# A nanobody against biotin carboxyl carrier protein

The nanobody covered a surface of strands and adjoining loops, where exposed methionines and a small nonpolar patch lay among charged side chains. This surface belonged to the biotin carboxyl carrier protein of acetyl-CoA carboxylase from Loigolactobacillus. All structures and changes in binding were computed, not measured.

Target sequence: MNVDEIKALMDHMAASNLTSFTYQNEQTTLKLTKEPSNSPQPESTQPTPALGKNPADTKSTLKSPLVGVFYASASPDEPPFVKTGDNVEVGQTIGIIEAMKMMHDVKADKAGKVTQILVGNEQRVGYDDPLFELD

Starting nanobody: EVQLVESGGGLVKPGGSLRLSCAASGFTFSHKSMFWFRQAPGKEREFVSAIDHHGSPDYADSVKGRFTISRDNAKNSLYLQMNSLRAEDTAVYYCVTQLFRGGSTKEYWGQGTLVTVSS

Co-folded model of the target and the binder:
Amino acid sequence: MNVDEIKALMDHMAASNLTSFTYQNEQTTLKLTKEPSNSPQPESTQPTPALGKNPADTKSTLKSPLVGVFYASASPDEPPFVKTGDNVEVGQTIGIIEAMKMMHDVKADKAGKVTQILVGNEQRVGYDDPLFELD
Amino acid sequence: EVQLVESGGGLVKPGGSLRLSCAASGFTFSHKSMFWFRQAPGKEREFVSAIDHHGSPDYADSVKGRFTISRDNAKNSLYLQMNSLRAEDTAVYYCVTQLFRGGSTKEYWGQGTLVTVSS
Repeated sequence: MNVDEIKALMDHMAASNLTSFTYQNEQTTLKLTKEPSNSPQPESTQPTPALGKNPADTKSTLKSPLVGVFYASASPDEPPFVKTGDNVEVGQTIGIIEAMKMMHDVKADKAGKVTQILVGNEQRVGYDDPLFELD
Repeated sequence: EVQLVESGGGLVKPGGSLRLSCAASGFTFSHKSMFWFRQAPGKEREFVSAIDHHGSPDYADSVKGRFTISRDNAKNSLYLQMNSLRAEDTAVYYCVTQLFRGGSTKEYWGQGTLVTVSS
């Protein structure tokens, strides 16, 4: 495989929903993985200003650490890990994200009171997508 | 108590076949993804195959086309059909799952079953 073919594969993977690709032959092993953060642009903060409040209104948010499917509870029959009005502590499990069949705990990196839940159960999320707003 | 008990390992010649089984108890098997991992002597544990609760499989590239993962939710059992075995497949094979217990997701591993591929 030459460099031009590898570039074409990388371009197609970036334009698709694939998150992982592995190619192997007797001489070469090629593994391409899109990390959960593969969506960020290097552009310096042109989030669509779709009426988002500026940072000076500054409630903290708890954000997704990876790309996957968010679950608000440990199982379908159990109550959510957190609800609006709950206080969360650093290290507390606030959700689960499933990626490539594996469950990954989402742990609070900040303490605070949950003022708003920004994510639905079973919602697909990207890296740094806001999940909970804290006071 | 969570239990994962592997069986079906043994000695087999190259090109041969084995079928591994894992009997699961202590959790709702039909709701969980199940995994096979292996560890060759002196090597790190290595992903082999996974199957989600819908029955959708994934495989490591080194075993694609030779190994088939399956599950029987009525019997709480996970299977790995291994065909065209090679010396490189010699390892202890582990049945694995993840459960949320005690405030976090934890991995549960069986005791393993040894597969030896040798002339």

Numbering is sequential along each chain and follows no antibody scheme. In the starting model, the binder's Phe35, Asp52 and Asp58 surrounded target Lys101, with both aspartates forming salt bridges. In CDR3, Phe100 rested on the nonpolar patch, while Gln98, Gly103 and Thr105 supplied hydrogen bonds.

## 1. Ser33Trp

For the Ser33Trp variant, predicted binding deteriorated sharply. Ser33, in CDR1, had only grazed target Glu98 and Lys101, and with tryptophan there the binder could not be placed reliably. The indole was probably too bulky for the space beside these residues. The starting design remained the running best.

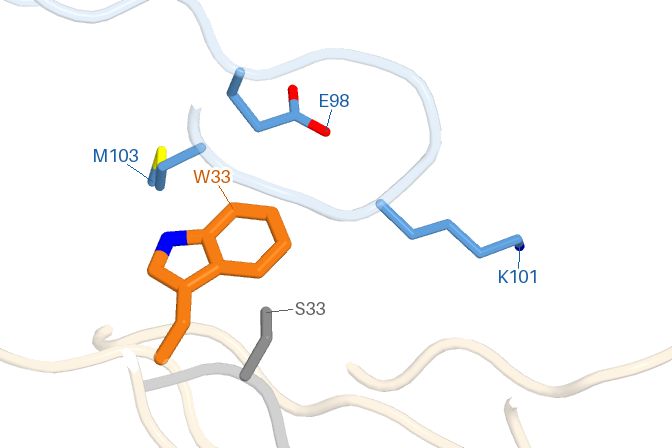
Ser33Trp is shown with the old side chain in gray, the new one in orange, and target Glu98, Lys101 and Met103 in blue. Dashes in these pictures mark polar contacts in a single prediction; the discussion ignores those that don't recur across predictions.

## 2. Asp52Gln

Asp52Gln on the binder sent predicted binding far below that of the running best. The CDR2 aspartate had lain against target Lys101 and paired with its charge, whereas the glutamine variant yielded no dependable model of the complex. A longer, neutral amide cannot form that salt bridge, which likely explained the loss. The edit was dropped.

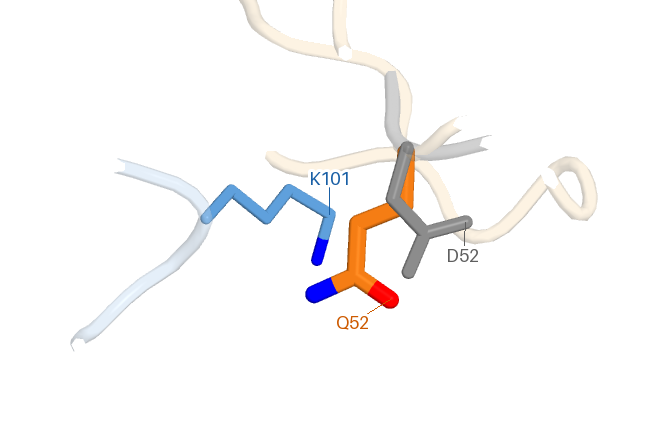
Asp52Gln is overlaid on the earlier design's pose beside target Lys101.

## 3. Gly103Arg

This round examined Gly103Arg, which greatly diminished predicted binding and was discarded. The backbone of Gly103, in CDR3, had hydrogen-bonded to target Thr93, but no convincing bound arrangement emerged with arginine. Glycine lets a backbone approach closely and bend in unusual ways, and the loop may have needed either property.

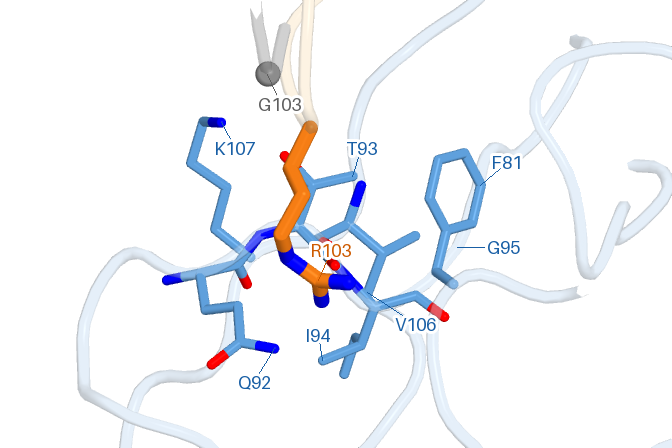
Gly103Arg is overlaid on the earlier design's pose near target Phe81, Thr93 and Lys107.

## 4. Ser104Gly

The Ser104Gly variant was predicted to bind worse, so serine stayed. Either residue at this CDR3 position merely brushed target Thr93, Asp105 and Lys107, and binder Gln98 even gained packing against target Met103. The contacts did not explain the decline, although glycine may have loosened the loop.

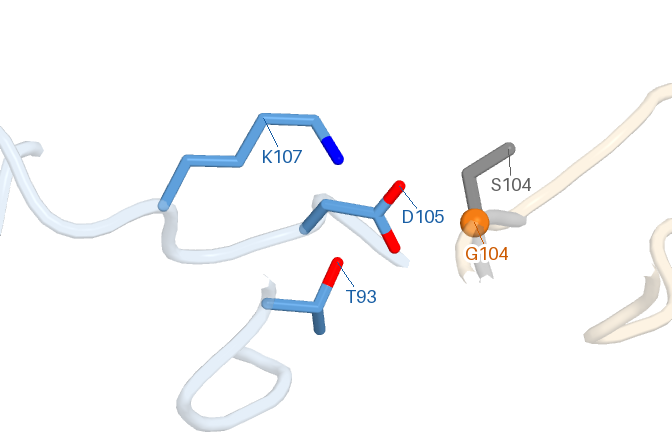
Ser104Gly is shown with target Thr93, Asp105 and Lys107.

## 5. His53Arg

For the His53Arg variant, predicted binding improved. The CDR2 histidine had made no lasting contact, whereas arginine formed a salt bridge with target Glu122. The binder also shifted, so that its His31 hydrogen-bonded to target Ser75 and settled against Pro76 and Asp77 in the same target loop. A long, positively charged side chain plausibly suited this acidic neighbourhood, and the new CDR1 contacts may have added to the benefit. The variant became the running best.

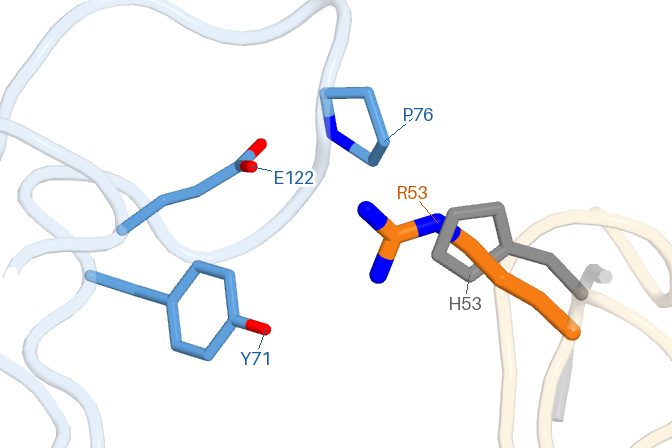
His53Arg is shown with target Tyr71, Pro76 and Glu122.

## 6. Lys32Asn

Lys32Asn on the binder lowered computed binding relative to the running best. Lys32, in CDR1, had donated a hydrogen bond to the backbone of target Ala74. Asparagine found no stable partner, the binder moved, and its His31 lost the bond to target Ser75. The shorter side chain probably could not span the gap, and lysine was retained.

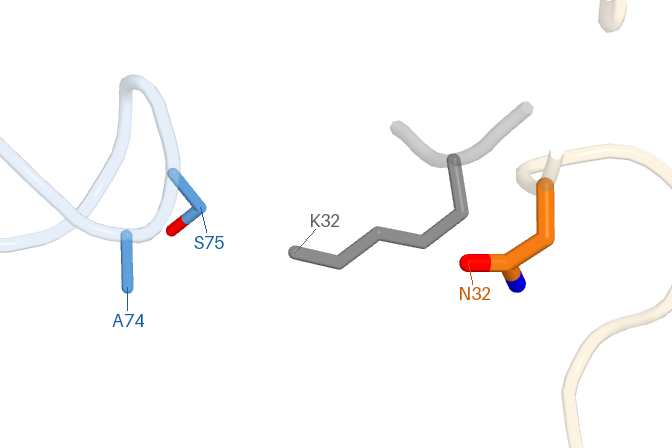
Lys32Asn is shown with target Ala74 and Ser75.

## 7. Ser33Trp

Here Ser33Trp was examined again, now alongside binder Arg53, and predicted binding was severely diminished. Serine's light touch on target Glu98 and Lys101 once more gave way to a complex that could not be modelled with confidence. The same result in two backgrounds suggested a local lack of room for the indole. The edit was set aside.

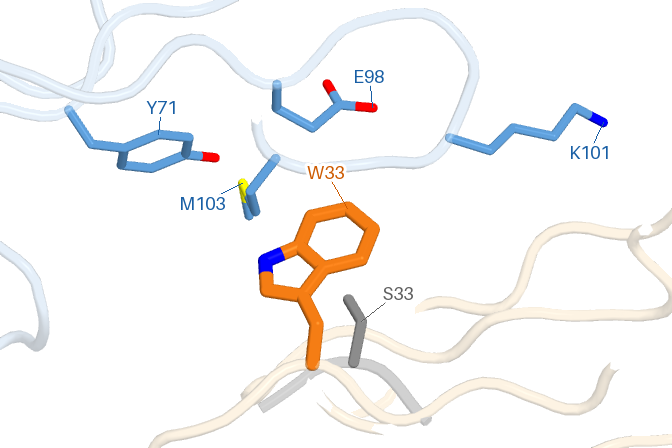
Ser33Trp is shown with target Tyr71, Glu98, Lys101 and Met103.

## 8. Leu99Ser

The Leu99Ser variant was expected to bind worse and was not kept. Leu99, in CDR3, had only skimmed target Met103, and serine made no persistent contact. Yet the binder shifted, and its His31 and Lys32 lost their contacts with target Ala74, Ser75 and Pro76. Leucine may therefore have helped indirectly, with its nonpolar bulk supporting the binder's loops.

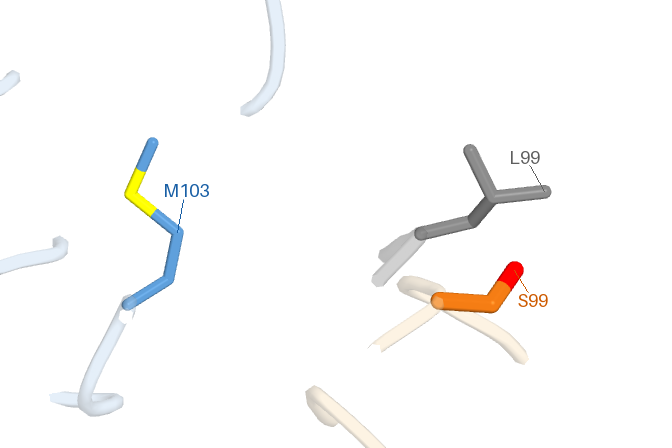
Leu99Ser is shown beside target Met103.

## 9. Ser104Met

For the Ser104Met variant, modelled binding deteriorated. Methionine kept serine's marginal contacts with target Asp105 and Lys107, but not with Thr93. Elsewhere, binder Arg53 lost its salt bridge to target Glu122, binder Gly103 its backbone hydrogen bond to target Lys107, and binder Thr105 its packing against target Met103. Since glycine had also fared worse, a small polar side chain may have best preserved the loop's shape. Serine stayed.

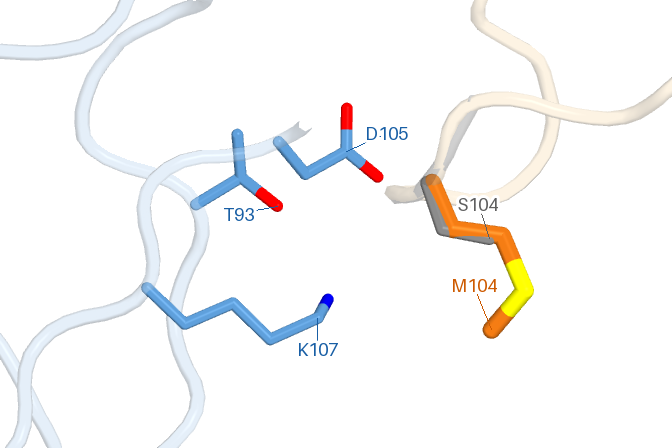
Ser104Met is shown with target Thr93, Asp105 and Lys107.

## 10. Thr105Ser

Thr105Ser on the binder brought predicted binding down from the running best. Serine preserved both hydrogen bonds from this CDR3 position to target Asp105, but lost threonine's packing against target Met103. The pose changed, separating binder His31 from target Asp77 and binder Arg53 from target Glu122. Threonine's extra methyl group apparently helped to seat the loop, and threonine was kept.

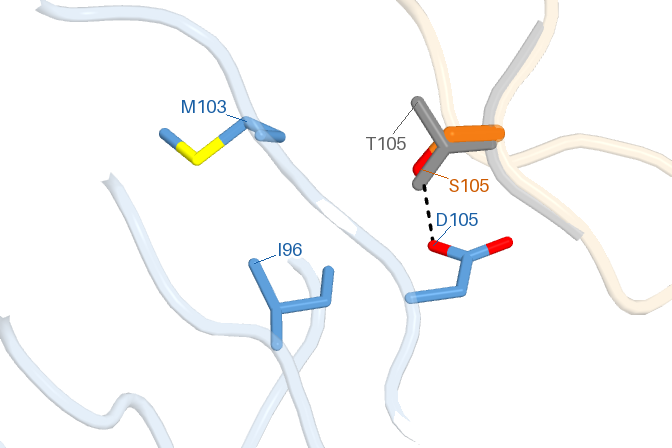
Thr105Ser is shown with target Ile96, Met103 and Asp105.

## 11. Phe100Met

This round examined Phe100Met, which markedly weakened predicted binding. The CDR3 phenylalanine had covered target Ala74, Phe81 and Thr93, of which methionine reached only Ala74. The binder repositioned, bringing its Phe37, Phe47 and Ala50 against target Met102, Met100 and Lys101, respectively, while its His31 let go of target Ser75, Pro76 and Asp77. A flexible chain, though nonpolar, seemed a poor substitute for a broad, rigid ring. The edit was rejected.

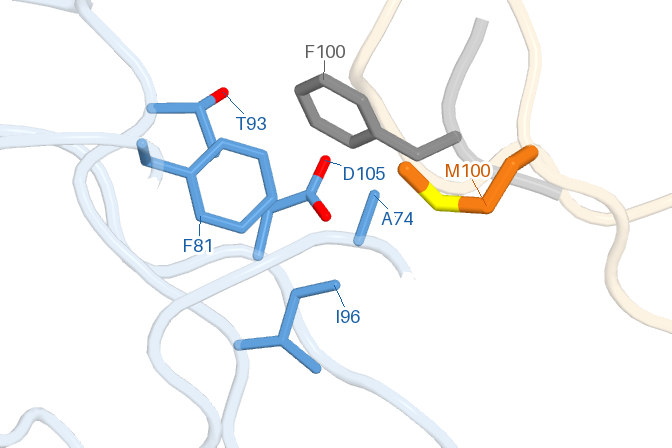
Phe100Met is shown with target Ala74, Phe81, Thr93, Ile96 and Asp105.

## 12. Arg53Tyr

The Arg53Tyr variant was computed to bind worse. The salt bridge to target Glu122 disappeared, and tyrosine made no consistent contact of its own. As the binder moved, its His31 lost the bond to target Ser75 and its Thr105 drew away from target Met103. Both histidine and tyrosine had now ranked below arginine, suggesting that reach and positive charge mattered more here than a ring. Arginine was retained.

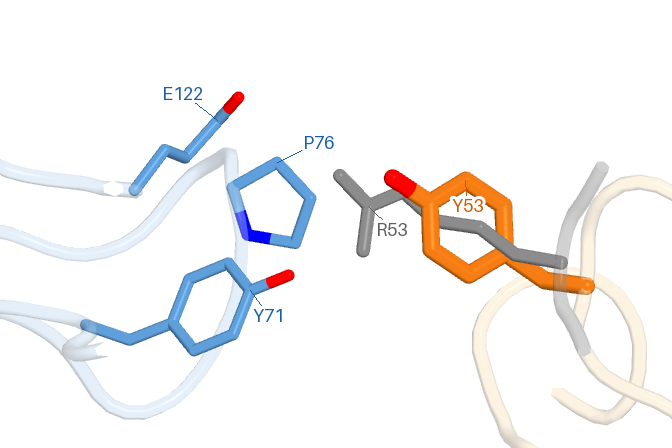
Arg53Tyr is shown with target Tyr71, Pro76 and Glu122.

## 13. Ser33Asn

For the Ser33Asn variant, predicted binding improved greatly. Where serine had scarcely made contact, asparagine hydrogen-bonded to target Glu98 and to the backbone of target Lys101. The accompanying shift cost binder Arg53 its salt bridge to target Glu122 and binder Thr105 its packing against target Met103. The amide, able both to donate and to accept hydrogen bonds, probably reached partners that serine could not without crowding the site as tryptophan might. This variant, still carrying His53Arg, became the running best.

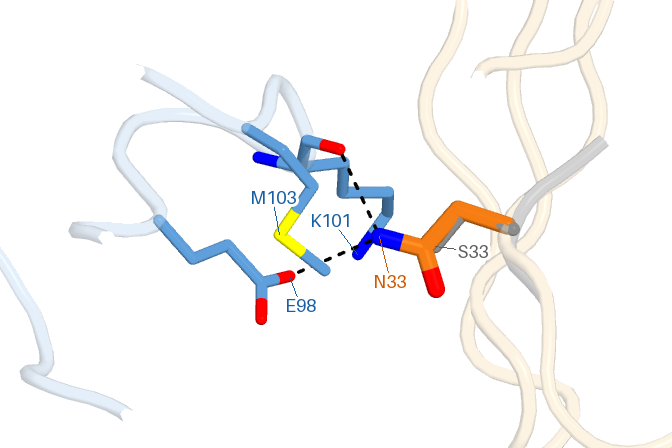
Ser33Asn is shown with target Glu98, Lys101 and Met103.

## 14. Thr105Ala

Thr105Ala on the binder left predicted binding far below the running best. Alanine kept the backbone hydrogen bond to target Asp105 and lay against target Met103, but had no hydroxyl for the side-chain bond. Binder Asn33 gained packing against target Lys101, while binder His31 and Lys32 lost contact with target Pro76 and Ala74, respectively. Serine's milder decline, albeit in an earlier background, suggested that the hydroxyl mattered more than the methyl group. Threonine stayed.

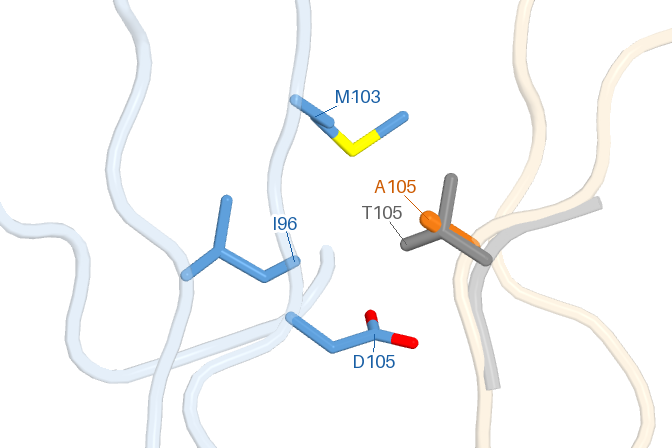
Thr105Ala is shown with target Ile96, Met103 and Asp105.

## 15. Gln98Tyr

Here Gln98Tyr was examined, and modelled binding was greatly diminished. Like the CDR3 glutamine, tyrosine rested against target Met102 and Met103, but it lacked the hydrogen bond to the latter's backbone. Binder Asn33, Phe47 and Arg53 gained contacts with target Tyr71, Lys101 and Pro76, respectively. However, target Lys101 lost its backbone bond to binder Asn33 and its packing with binder Asp52, and binder Phe35 left target Met102. The ring probably both removed a polar anchor and disturbed its neighbours. The edit was not carried forward.

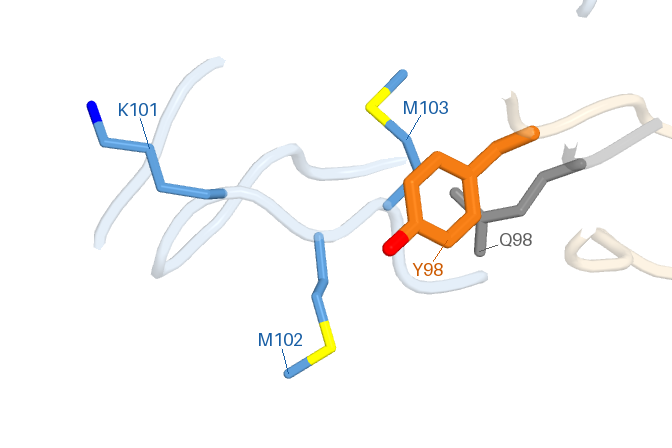
Gln98Tyr is shown with target Lys101, Met102 and Met103.

## The resulting design

The best design overall combined His53Arg with Ser33Asn and was predicted to bind far better than the start.

Final nanobody: EVQLVESGGGLVKPGGSLRLSCAASGFTFSHKNMFWFRQAPGKEREFVSAIDRHGSPDYADSVKGRFTISRDNAKNSLYLQMNSLRAEDTAVYYCVTQLFRGGSTKEYWGQGTLVTVSS

Its interface was modelled with confidence. Binder Arg53 now formed a salt bridge with target Glu98 and both packed against and hydrogen-bonded to target Tyr71, so its usefulness did not appear tied to a single acidic partner.

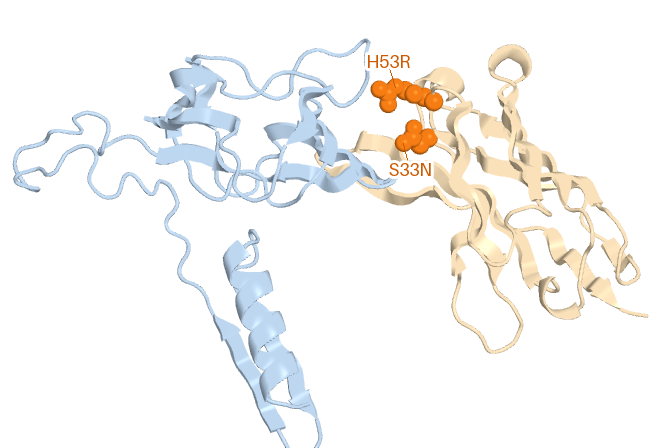
The whole final complex is shown with the target in pale blue, the binder in pale orange, and the edited side chains Asn33 and Arg53 as orange spheres.

## What this target wants from a binder

The predictions favored enclosing target Lys101 with an aromatic ring at binder position 35 and aspartates at 52 and 58, although only 52 was varied. Nearby, they favored a compact amide at binder position 33 and a long cationic side chain at 53, both facing target Glu98. Binder His31 and Lys32 held the target loop from Ala74 to Asp77, a grip that loosened in several poorer variants.

In CDR3, the preferred residues were glutamine at 98 to bond with the backbone of target Met103, phenylalanine at 100 to cover the nonpolar patch, glycine at 103 for a close backbone approach, and threonine at 105 to bond with target Asp105. Binder Leu99 and Ser104 were worth keeping despite their faint contacts.

The predictions disfavored very bulky side chains at binder positions 33 and 103, loss of charge at 32, 52 or 53, loss of the ring at 100, and replacements at 98 or 105 that offered packing without the side-chain hydrogen bond.